# Changing an antibody Fv against human syntenin 1

The target, human syntenin 1: GAMDPRTITMHKDSTGHVGFIFKNGKITSIVKDSSAARNGLLTEHNICEINGQNVIGLKDSQIADILSTSGTVVTITIMPAF

The starting antibody: VH: EVQLQQSGAELVKPGASVKLSCTASGFTIRHYPMHWVKQRPEQGLEWIGRIVARNGETRYDPKFQGKATITADTSSNSAYLQVSSLTSEDTAVYYCARDTWSGLGMAYWGQGTSVTVSS VL: DIQMTQTTSSLSASLGDRVTISCRASQDIDHHVNWYQQKPDGTVKLLIYYTNNLESGVPSRFSGSGSGTDYSLTISNLEQEDVATYFCQQDASDPLTFGGGTKLEIK

Here is the predicted structure of the unmutated complex.
């Protein structure tokens, strides 16, 4: 249902990126032709987990560090933001 | 705090080479592409290229192929730019910069290194 | 290569003014434009990325907009510290390229 968490698995490109922008823990943009776009990552969703690690309540800089230090496979759990 | 500290100014003769350094603190260069950007006196900014230190992969503006060589050393957390066969056209300030985490925009810039080529 | 054109090379305005700096790409870059500020001392800072995303620590009086080939940076309520040269830059395609810059002066 619409309130259920979704889990999206993406792969970093050759520069280490999966192709989305977030602010205040919420996904705000998906980069065209990116792994995020191909795998159906959704805007207006809060990031809950990254590779099984709970990120709720972390600062954006902390979330970015987790994403940047992760391996090639990035799995994100998201929920709609209301 | 993220910082990029660049090596000091260089006065060099035509035909020589110069190797500039850029040392990162507050992050590890292994996880972020590192860029080099050239600015000639009273001119705009020119992208030279980038390196992905994780795998050593480089990409250059074709104008700098054979002129510039970008390397990285993850053990010293540093990126390097070598400019060879120096001419007066190479007189410039050279900046290093790191991507944003998303890869959109160069978020942090070094202070610049001035290179002057004179005979 | 994608060329980025800033037709206004210099611009003079008063404190408190609202200014808009334009940038045109030679082909559709699908929002892949970033804006940088270079202070007179040479310090370079990212202001806006991916058309309209404000970089952390950048005052909210800076904003970006545009689509396709036409993009702009808007600075509202100009302050003395905004004296700088502003560059647009595309990252849709390698090589990355910058506009020629727009030098902003305060009267």
């Amino acid at each position: 249902g619409a309130m259920d968490p979704r889990t999206i698995t993406m792969h970093k490109d050759s520069t280490g990126h999966v192709g989305f922008i977030f602010k205040n823990g919420k996904i705000t943009s998906i980069v065209k032709d990116s792994s995020a776009a191909r795998n159906g990552l959704l805007t207006e969703h809060n990031i809950c987990e990254i590779n099984g690690q709970n990120v709720i309540g972390l600062k954006d800089s902390q979330i970015a560090d987790i994403l940047s230090t992760s391996g090639t496979v990035v799995t994100i759990t998201i929920m709609p933001a209301f | 705090e993220v910082q990029l500290q660049q090596s000091g100014a260089e006065l060099v003769k035509p035909g020589a080479s110069v190797k500039l350094s850029c040392t990162a603190s507050g992050f590890t260069i292994r996880h972020y592409p590192m860029h080099w950007v050239k600015q000639r006196p009273e001119q705009g900014l020119e992208w030279i290229g980038r390196i992905v230190a994780r795998n050593g992969e480089t990409r250059y503006d074709p104008k700098f192929q054979g002129k510039a060589t970008i390397t990285a050393d993850t053990s010293s957390n540093s990126a390097y730019l070598q400019v060879s066969s120096l001419t007066s056209e190479d007189t410039a300030v050279y900046y290093c910069a790191r991507d944003t985490w998303s890869g959109l925009g160069m978020a942090y810039w070094g202070q610049g290194t001035s290179v002057t080529v004179s005979s | 290569d994608i060329q980025m054109t800033q037709t206004t090379s210099s611009l003079s305005a008063s404190l408190g003014d609202r200014v808009t700096i334009s940038c045109r790409a030679s082909q559709d870059i699908d929002h892949h434009v970033n804006w940088y500020q270079q202070k007179p001392d040479g310090t370079v800072k990212l202001l806006i990325y991916y058309t309209n995303n404000l970089e952390s620590g950048v005052p909210s009086r800076f904003s970006g907009s545009g689509s396709g080939t036409d993009y702009s940076l808007t600075i509202s309520n100009l302050e003395q510290e905004d004296v700088a040269t502003y560059f647009c830059q595309q990252d849709a395609s390698d090589p990355l390229t910058f506009g020629g810059g727009t030098k902003l002066e305060i009267k």

The site spanned a target loop around Thr15 and His17, strands carrying Phe20, Ile21 and Ser29, a loop with Val31 and Lys32, and a helix around Ser68. Antibody residues are marked VH or VL and numbered sequentially along each chain; all others belong to the target. Nothing was measured: every structure and effect described here is a computational prediction.

## VH histidine 31 to tyrosine and arginine 50 to asparagine; VL tyrosine 50 to isoleucine and leucine 54 to serine

Predicted affinity fell sharply from the starting design. VH His31 had hydrogen-bonded to the Ser68 backbone, VH Arg50 had grazed Thr15, VL Tyr50 had rested on Ile21, Ser29 and Val31, and the VL Leu54 backbone had bonded to Lys23. The variant could not be placed reliably, leaving the cause unclear.

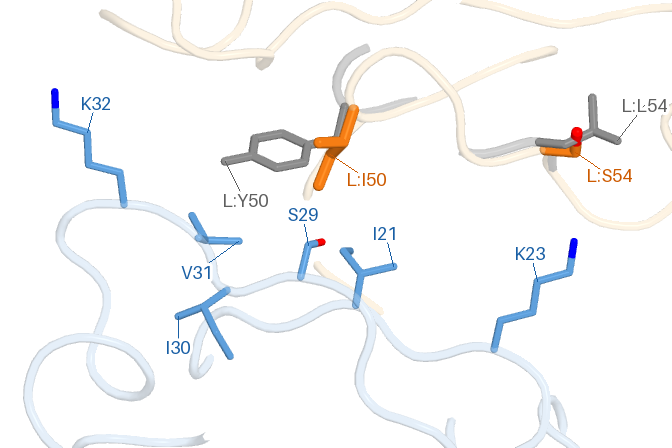
VL tyrosine 50 to isoleucine and leucine 54 to serine near Ile21, Lys23 and Val31, with old side chains gray, new ones orange and target residues blue. These views use one predicted model apiece and draw its polar contacts as dashes; the text counts only contacts that most of the models share.

## VH tyrosine 32 to phenylalanine and arginine 54 to glutamate

This pair was predicted to be harmful. In CDR-H1, VH Phe32 still lay against Ser68 but lacked the hydroxyl that had bonded to it. In CDR-H2, VH Glu54 removed a positive charge near Lys12 yet found no steady partner, and VH Val52 lost contact with Thr15. Those losses may have outweighed any relief of repulsion.

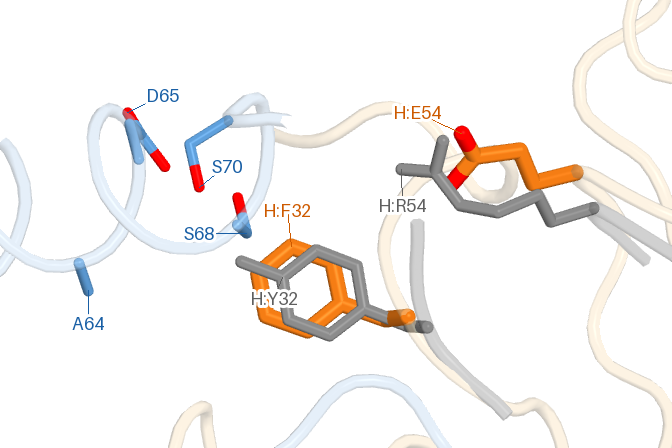
VH tyrosine 32 to phenylalanine and arginine 54 to glutamate, with Asp65 and Ser68.

## VH arginine 50 to asparagine; VL tyrosine 50 to glutamine

A large decrease in predicted affinity followed, and no dependable complex emerged. Glutamine would be a poor substitute for the VL Tyr50 ring on nonpolar Ile21 and Val31, although VH Arg50 may have mattered beyond its faint contact with Thr15.

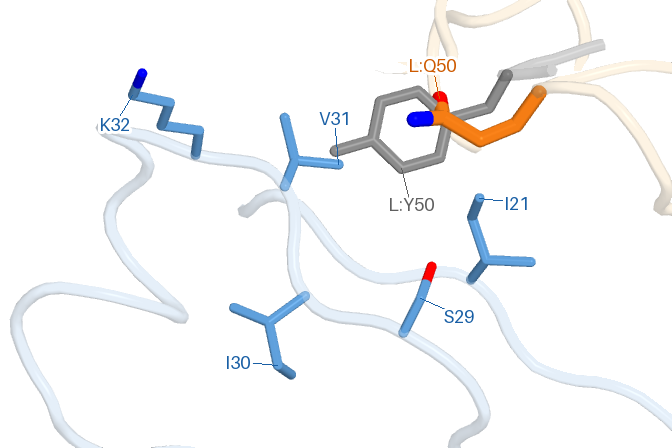
VL tyrosine 50 to glutamine beside Ile21, Ser29 and Val31.

## VL aspartate 30 to tyrosine

This single CDR-L1 change was predicted to be very harmful. VL Asp30 had formed a salt bridge with Lys32. Tyrosine still leaned on the lysine but could not pair with its charge, which probably explained the decrease.

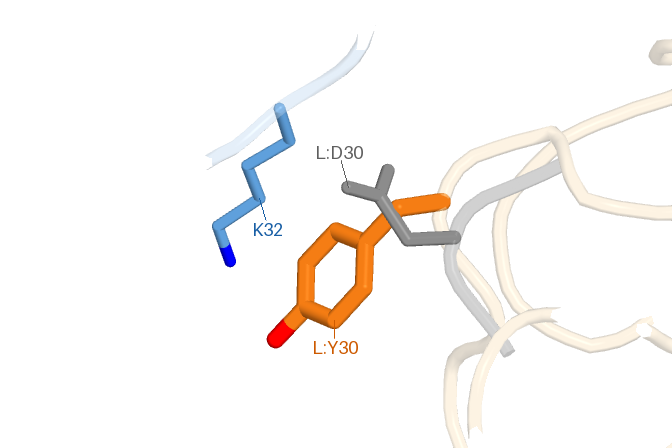
VL aspartate 30 to tyrosine next to Lys32.

## VH aspartate 99 to glutamate

Predicted affinity increased, making this variant the best design so far. In CDR-H3, VH Asp99 had only brushed His17, whereas glutamate, one carbon longer, hydrogen-bonded to it. The extra reach apparently compensated for His17 losing its contact with VH Pro33 and its bond to the VH Trp101 backbone.

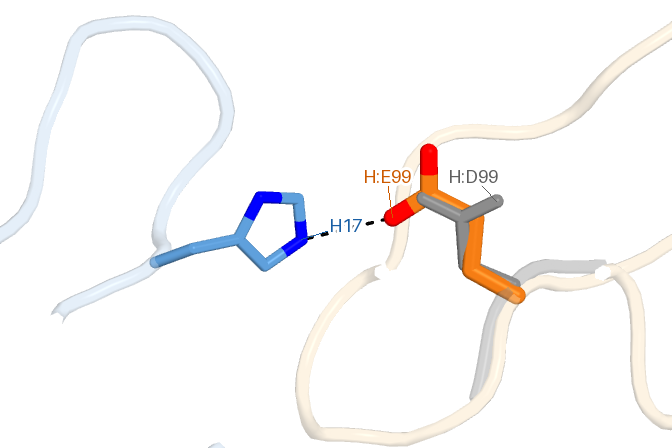
VH aspartate 99 to glutamate beside His17.

## VH tyrosine 32 to phenylalanine, arginine 50 to glycine and leucine 104 to tyrosine; VL asparagine 53 to aspartate

Against the VH Glu99 design, predicted affinity dropped steeply. VH Tyr32 had sat on Ser68 and VH Arg50 near Thr15, while VH Leu104 and VL Asn53 had both touched Ile21. Added bulk and charge may have suited that nonpolar residue poorly, but there was no trustworthy pose to check.

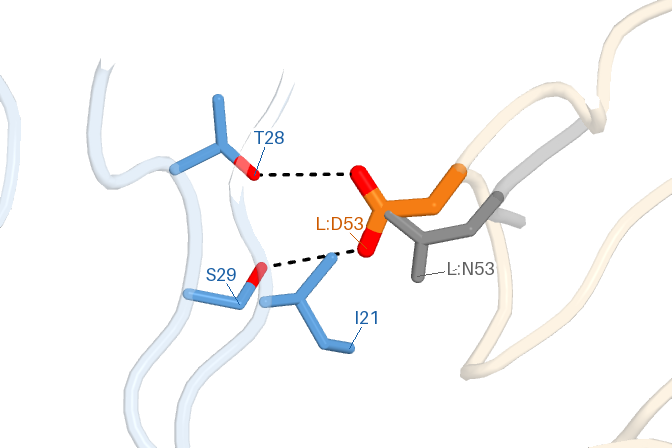
VL asparagine 53 to aspartate near Ile21, Thr28 and Ser29.

## VH tyrosine 32 to phenylalanine, serine 102 to threonine and leucine 104 to methionine; VL tyrosine 50 to tryptophan

The combination was predicted to be strongly harmful. VH Phe32 stayed on Ser68, and VH Thr102, like the serine, only skimmed His17 and Phe20, now also grazing Ile21. VH Met104 and VL Trp50 both kept Ile21; the methionine added Val31, while the tryptophan traded Val31 for Ser29. These modest shifts did not explain so large a loss.

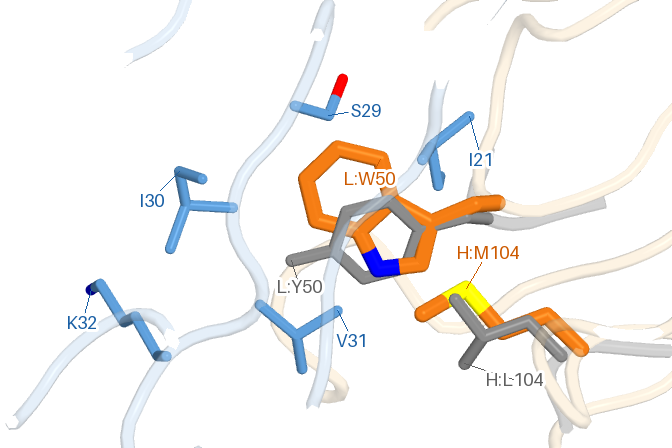
VL tyrosine 50 to tryptophan and VH leucine 104 to methionine around Ile21, Ser29 and Val31.

## VH proline 33 to asparagine and serine 102 to asparagine

Together these were predicted to be helpful, and both joined VH Glu99 in the best design so far. VH Asn33 replaced proline's packing on Thr15 with a hydrogen bond to its backbone. VH Asn102 bonded to the Phe20 backbone, where serine had made only glancing contact. Amides suit exposed backbone because they both donate and accept hydrogen bonds, though neither change was tested alone.

Elsewhere, VH Tyr32 gained a bond to Asp65, the VL Leu54 backbone bonded to Lys23 again, and VH His31 lost its bond to the Ser68 backbone.

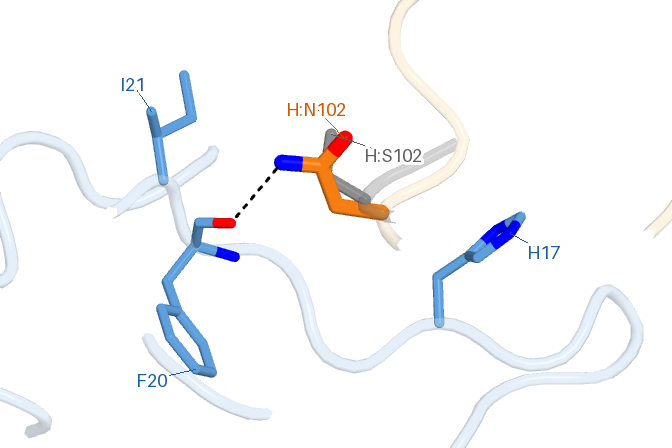
VH serine 102 to asparagine beside His17, Phe20 and Ile21.

## VH glutamate 57 to aspartate

Shortening this CDR-H2 side chain was predicted to be harmless, with affinity essentially unchanged. Neither residue made lasting contact with the target, and the change was not kept.

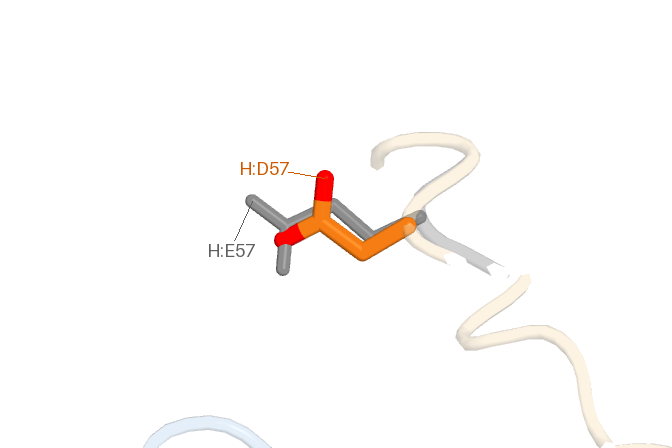
VH glutamate 57 to aspartate, with no target residue close enough to draw.

## VH glutamate 99 to aspartate; VL aspartate 30 to valine, tyrosine 49 to tryptophan and tyrosine 50 to isoleucine

Predicted affinity decreased greatly. The variant gave up the glutamate that reached His17, the aspartate lying against Lys32 and both tyrosines covering Ile21. Reversing the earlier gain at VH 99 plausibly contributed, but the pose was too uncertain to apportion the loss.

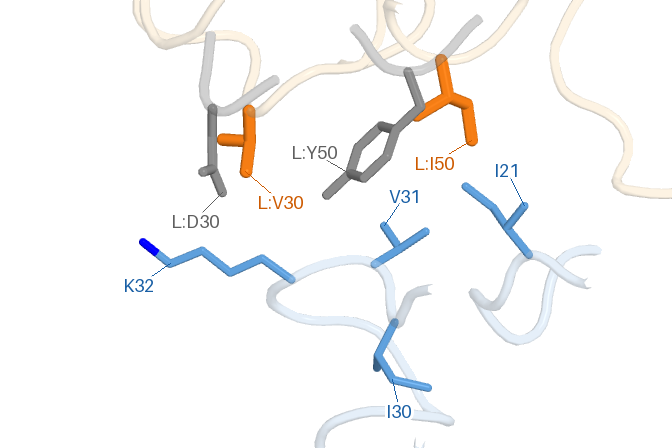
VL tyrosine 50 to isoleucine and aspartate 30 to valine near Ile21, Val31 and Lys32.

## VH tyrosine 32 to arginine and valine 52 to isoleucine; VL isoleucine 29 to valine and aspartate 91 to asparagine

Predicted affinity rose, and all four changes entered the best design so far. VH Tyr32 had hydrogen-bonded to Asp65 and lain against Ser68. Arginine, long and positively charged, formed a salt bridge with Asp65 and bonded to Ser68 while still resting on it. VH Ile52 kept valine's contact with Thr15, and VH Arg54 gained a bond to Thr72. Neither VL position touched the target steadily, before or after. The salt bridge was an attractive explanation, but no variant isolated it.

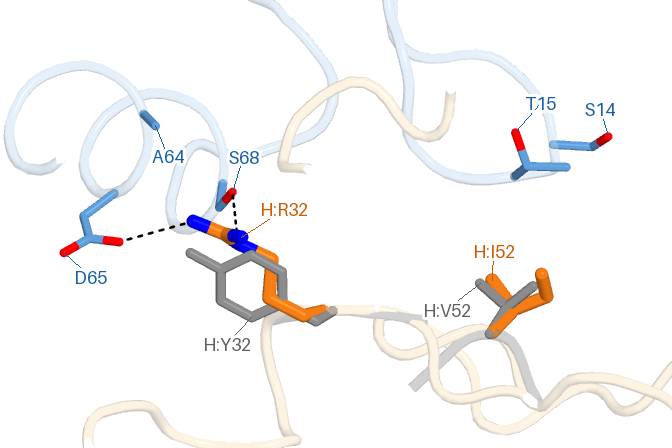
VH tyrosine 32 to arginine and valine 52 to isoleucine, with Thr15, Asp65 and Ser68.

## VH arginine 59 to tyrosine and leucine 104 to isoleucine

These changes were predicted to do considerable harm. VH Arg59 had grazed Ser14 and Thr15; tyrosine grazed only Ser14. VH Leu104 had spanned Ile21 and Val31, but isoleucine, which branches nearer the backbone, reached only Ile21. VH Arg54 also lost Thr72 and sat near the like charge of Lys12, so the damage may have had several sources.

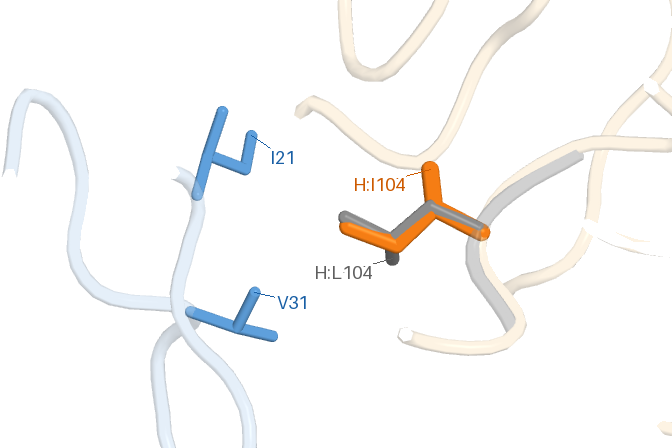
VH leucine 104 to isoleucine beside Ile21 and Val31.

## VH glycine 103 to leucine

On its own, this CDR-H3 change cut predicted affinity severely. Glycine had scarcely met His17, whereas leucine pressed against Thr15, Gly16 and His17. New hydrogen bonds linked the VH Asn102 backbone to His17 and VL Tyr50 to the Lys32 backbone. However, VH Ile52 lost Thr15 and VH Arg54 lost Thr72, suggesting that the added bulk displaced CDR-H2. New contacts can come at the expense of established ones.

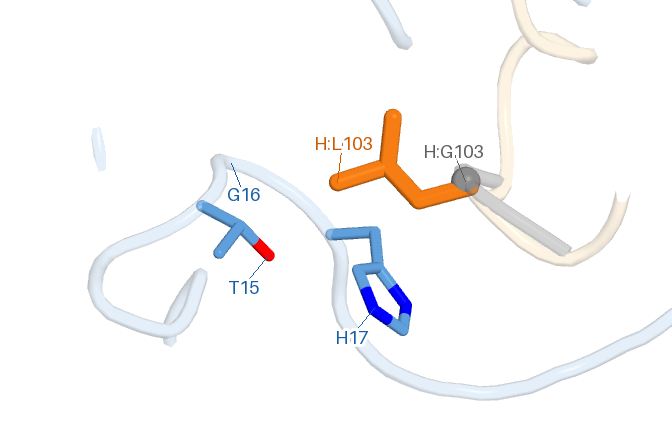
VH glycine 103 to leucine against Thr15, Gly16 and His17.

## VH asparagine 102 to leucine; VL leucine 54 to glycine

The variant was predicted to bind far more weakly. VH Leu102 settled on Ile21, but its side chain could not reproduce the asparagine's bond to the Phe20 backbone, a likely cost. VL 54 remained marginal to Lys23. The VH Gly103 backbone gained a bond to His17, while VH His31 slipped off Ser68 and VH Leu104 off Val31.

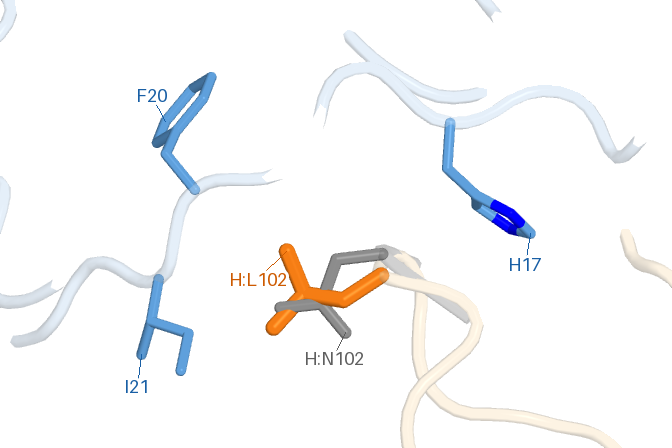
VH asparagine 102 to leucine near His17, Phe20 and Ile21.

## VH isoleucine 52 to threonine; VL tyrosine 49 to arginine

Predicted affinity declined substantially. The smaller, more polar VH Thr52 no longer held Thr15, and VH Arg54 lost its bond to Thr72. In the framework, VL Tyr49 had packed against Ile21, but arginine merely brushed Ile21 and Phe22. Both changes gave up packing, so either could have been responsible.

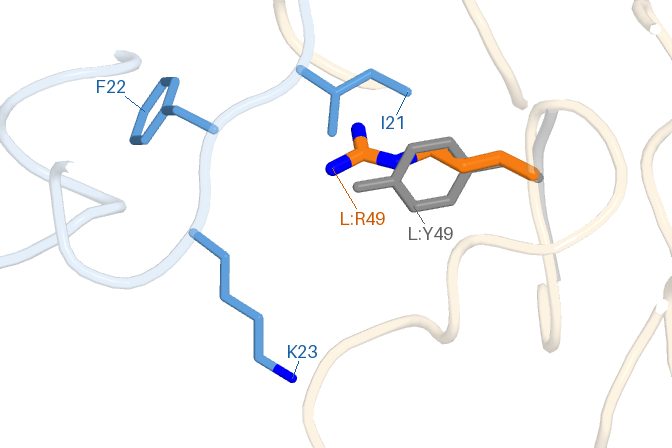
VL tyrosine 49 to arginine beside Ile21, Phe22 and Lys23.

## VH asparagine 33 to leucine and asparagine 102 to leucine; VL tyrosine 49 to arginine and tyrosine 50 to histidine

This set was predicted to be highly harmful. It removed the amides bonded to the Thr15 and Phe20 backbones and both tyrosines on Ile21. Any of these losses could have mattered, and no convincing complex was obtained.

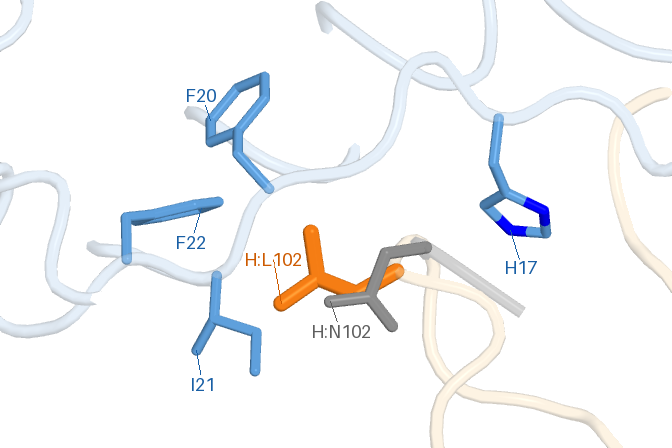
VH asparagine 102 to leucine, with His17, Phe20, Ile21 and Phe22.

## The final design

The best design overall carried VH Arg32, Asn33, Ile52, Glu99 and Asn102, with VL Val29 and Asn91. Its predicted affinity was far above that of the start, and its interface was modelled with confidence.

Its sequence: VH: EVQLQQSGAELVKPGASVKLSCTASGFTIRHRNMHWVKQRPEQGLEWIGRIIARNGETRYDPKFQGKATITADTSSNSAYLQVSSLTSEDTAVYYCARETWNGLGMAYWGQGTSVTVSS VL: DIQMTQTTSSLSASLGDRVTISCRASQDVDHHVNWYQQKPDGTVKLLIYYTNNLESGVPSRFSGSGSGTDYSLTISNLEQEDVATYFCQQNASDPLTFGGGTKLEIK

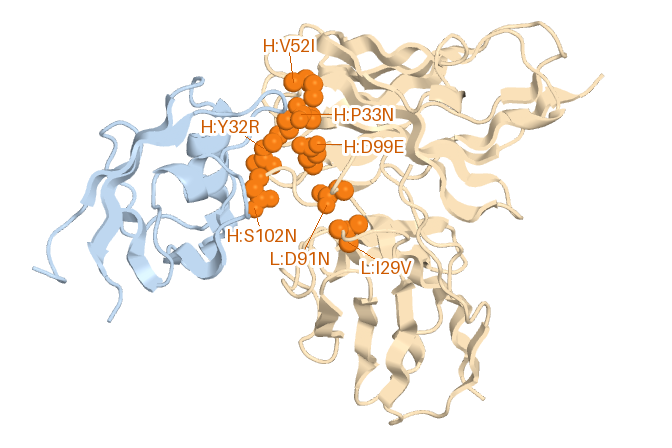
The final complex, with the target pale blue, the antibody pale orange and side chains that differ from the start as orange spheres.

## What this target wants from a binder

The predictions favored a nonpolar center. VH Trp101, never varied, lay against Val18, Phe20, Phe22, Ala64 and Leu67. VL Tyr49, Tyr50 and Asn53 gathered with VH Leu104 around Ile21, and VL Tyr50 and VH Leu104 also covered Val31. Every variant replacing one of these Ile21 partners fared much worse, though always alongside other changes.

Around that center, the predictions favored polar side chains with the right reach: glutamate at VH 99 for His17, asparagines at VH 33 and 102 for the Thr15 and Phe20 backbones, and arginine at VH 32 for Asp65 and Ser68. VH His31 rested on Ser68 and Thr69, an aliphatic residue at VH 52 held Thr15, and VH Arg54 bonded to Thr72 and the Asp13 backbone. Aspartate was preferred to tyrosine at VL 30 beside Lys32, although their salt bridge was absent from the final model.

The clearest things to avoid, each tested alone, were a bulky leucine at VH 103 and tyrosine at VL 30. Combined changes also argued against greasy replacements for the backbone-bonding asparagines, and against polar or charged replacements for the tyrosines on Ile21.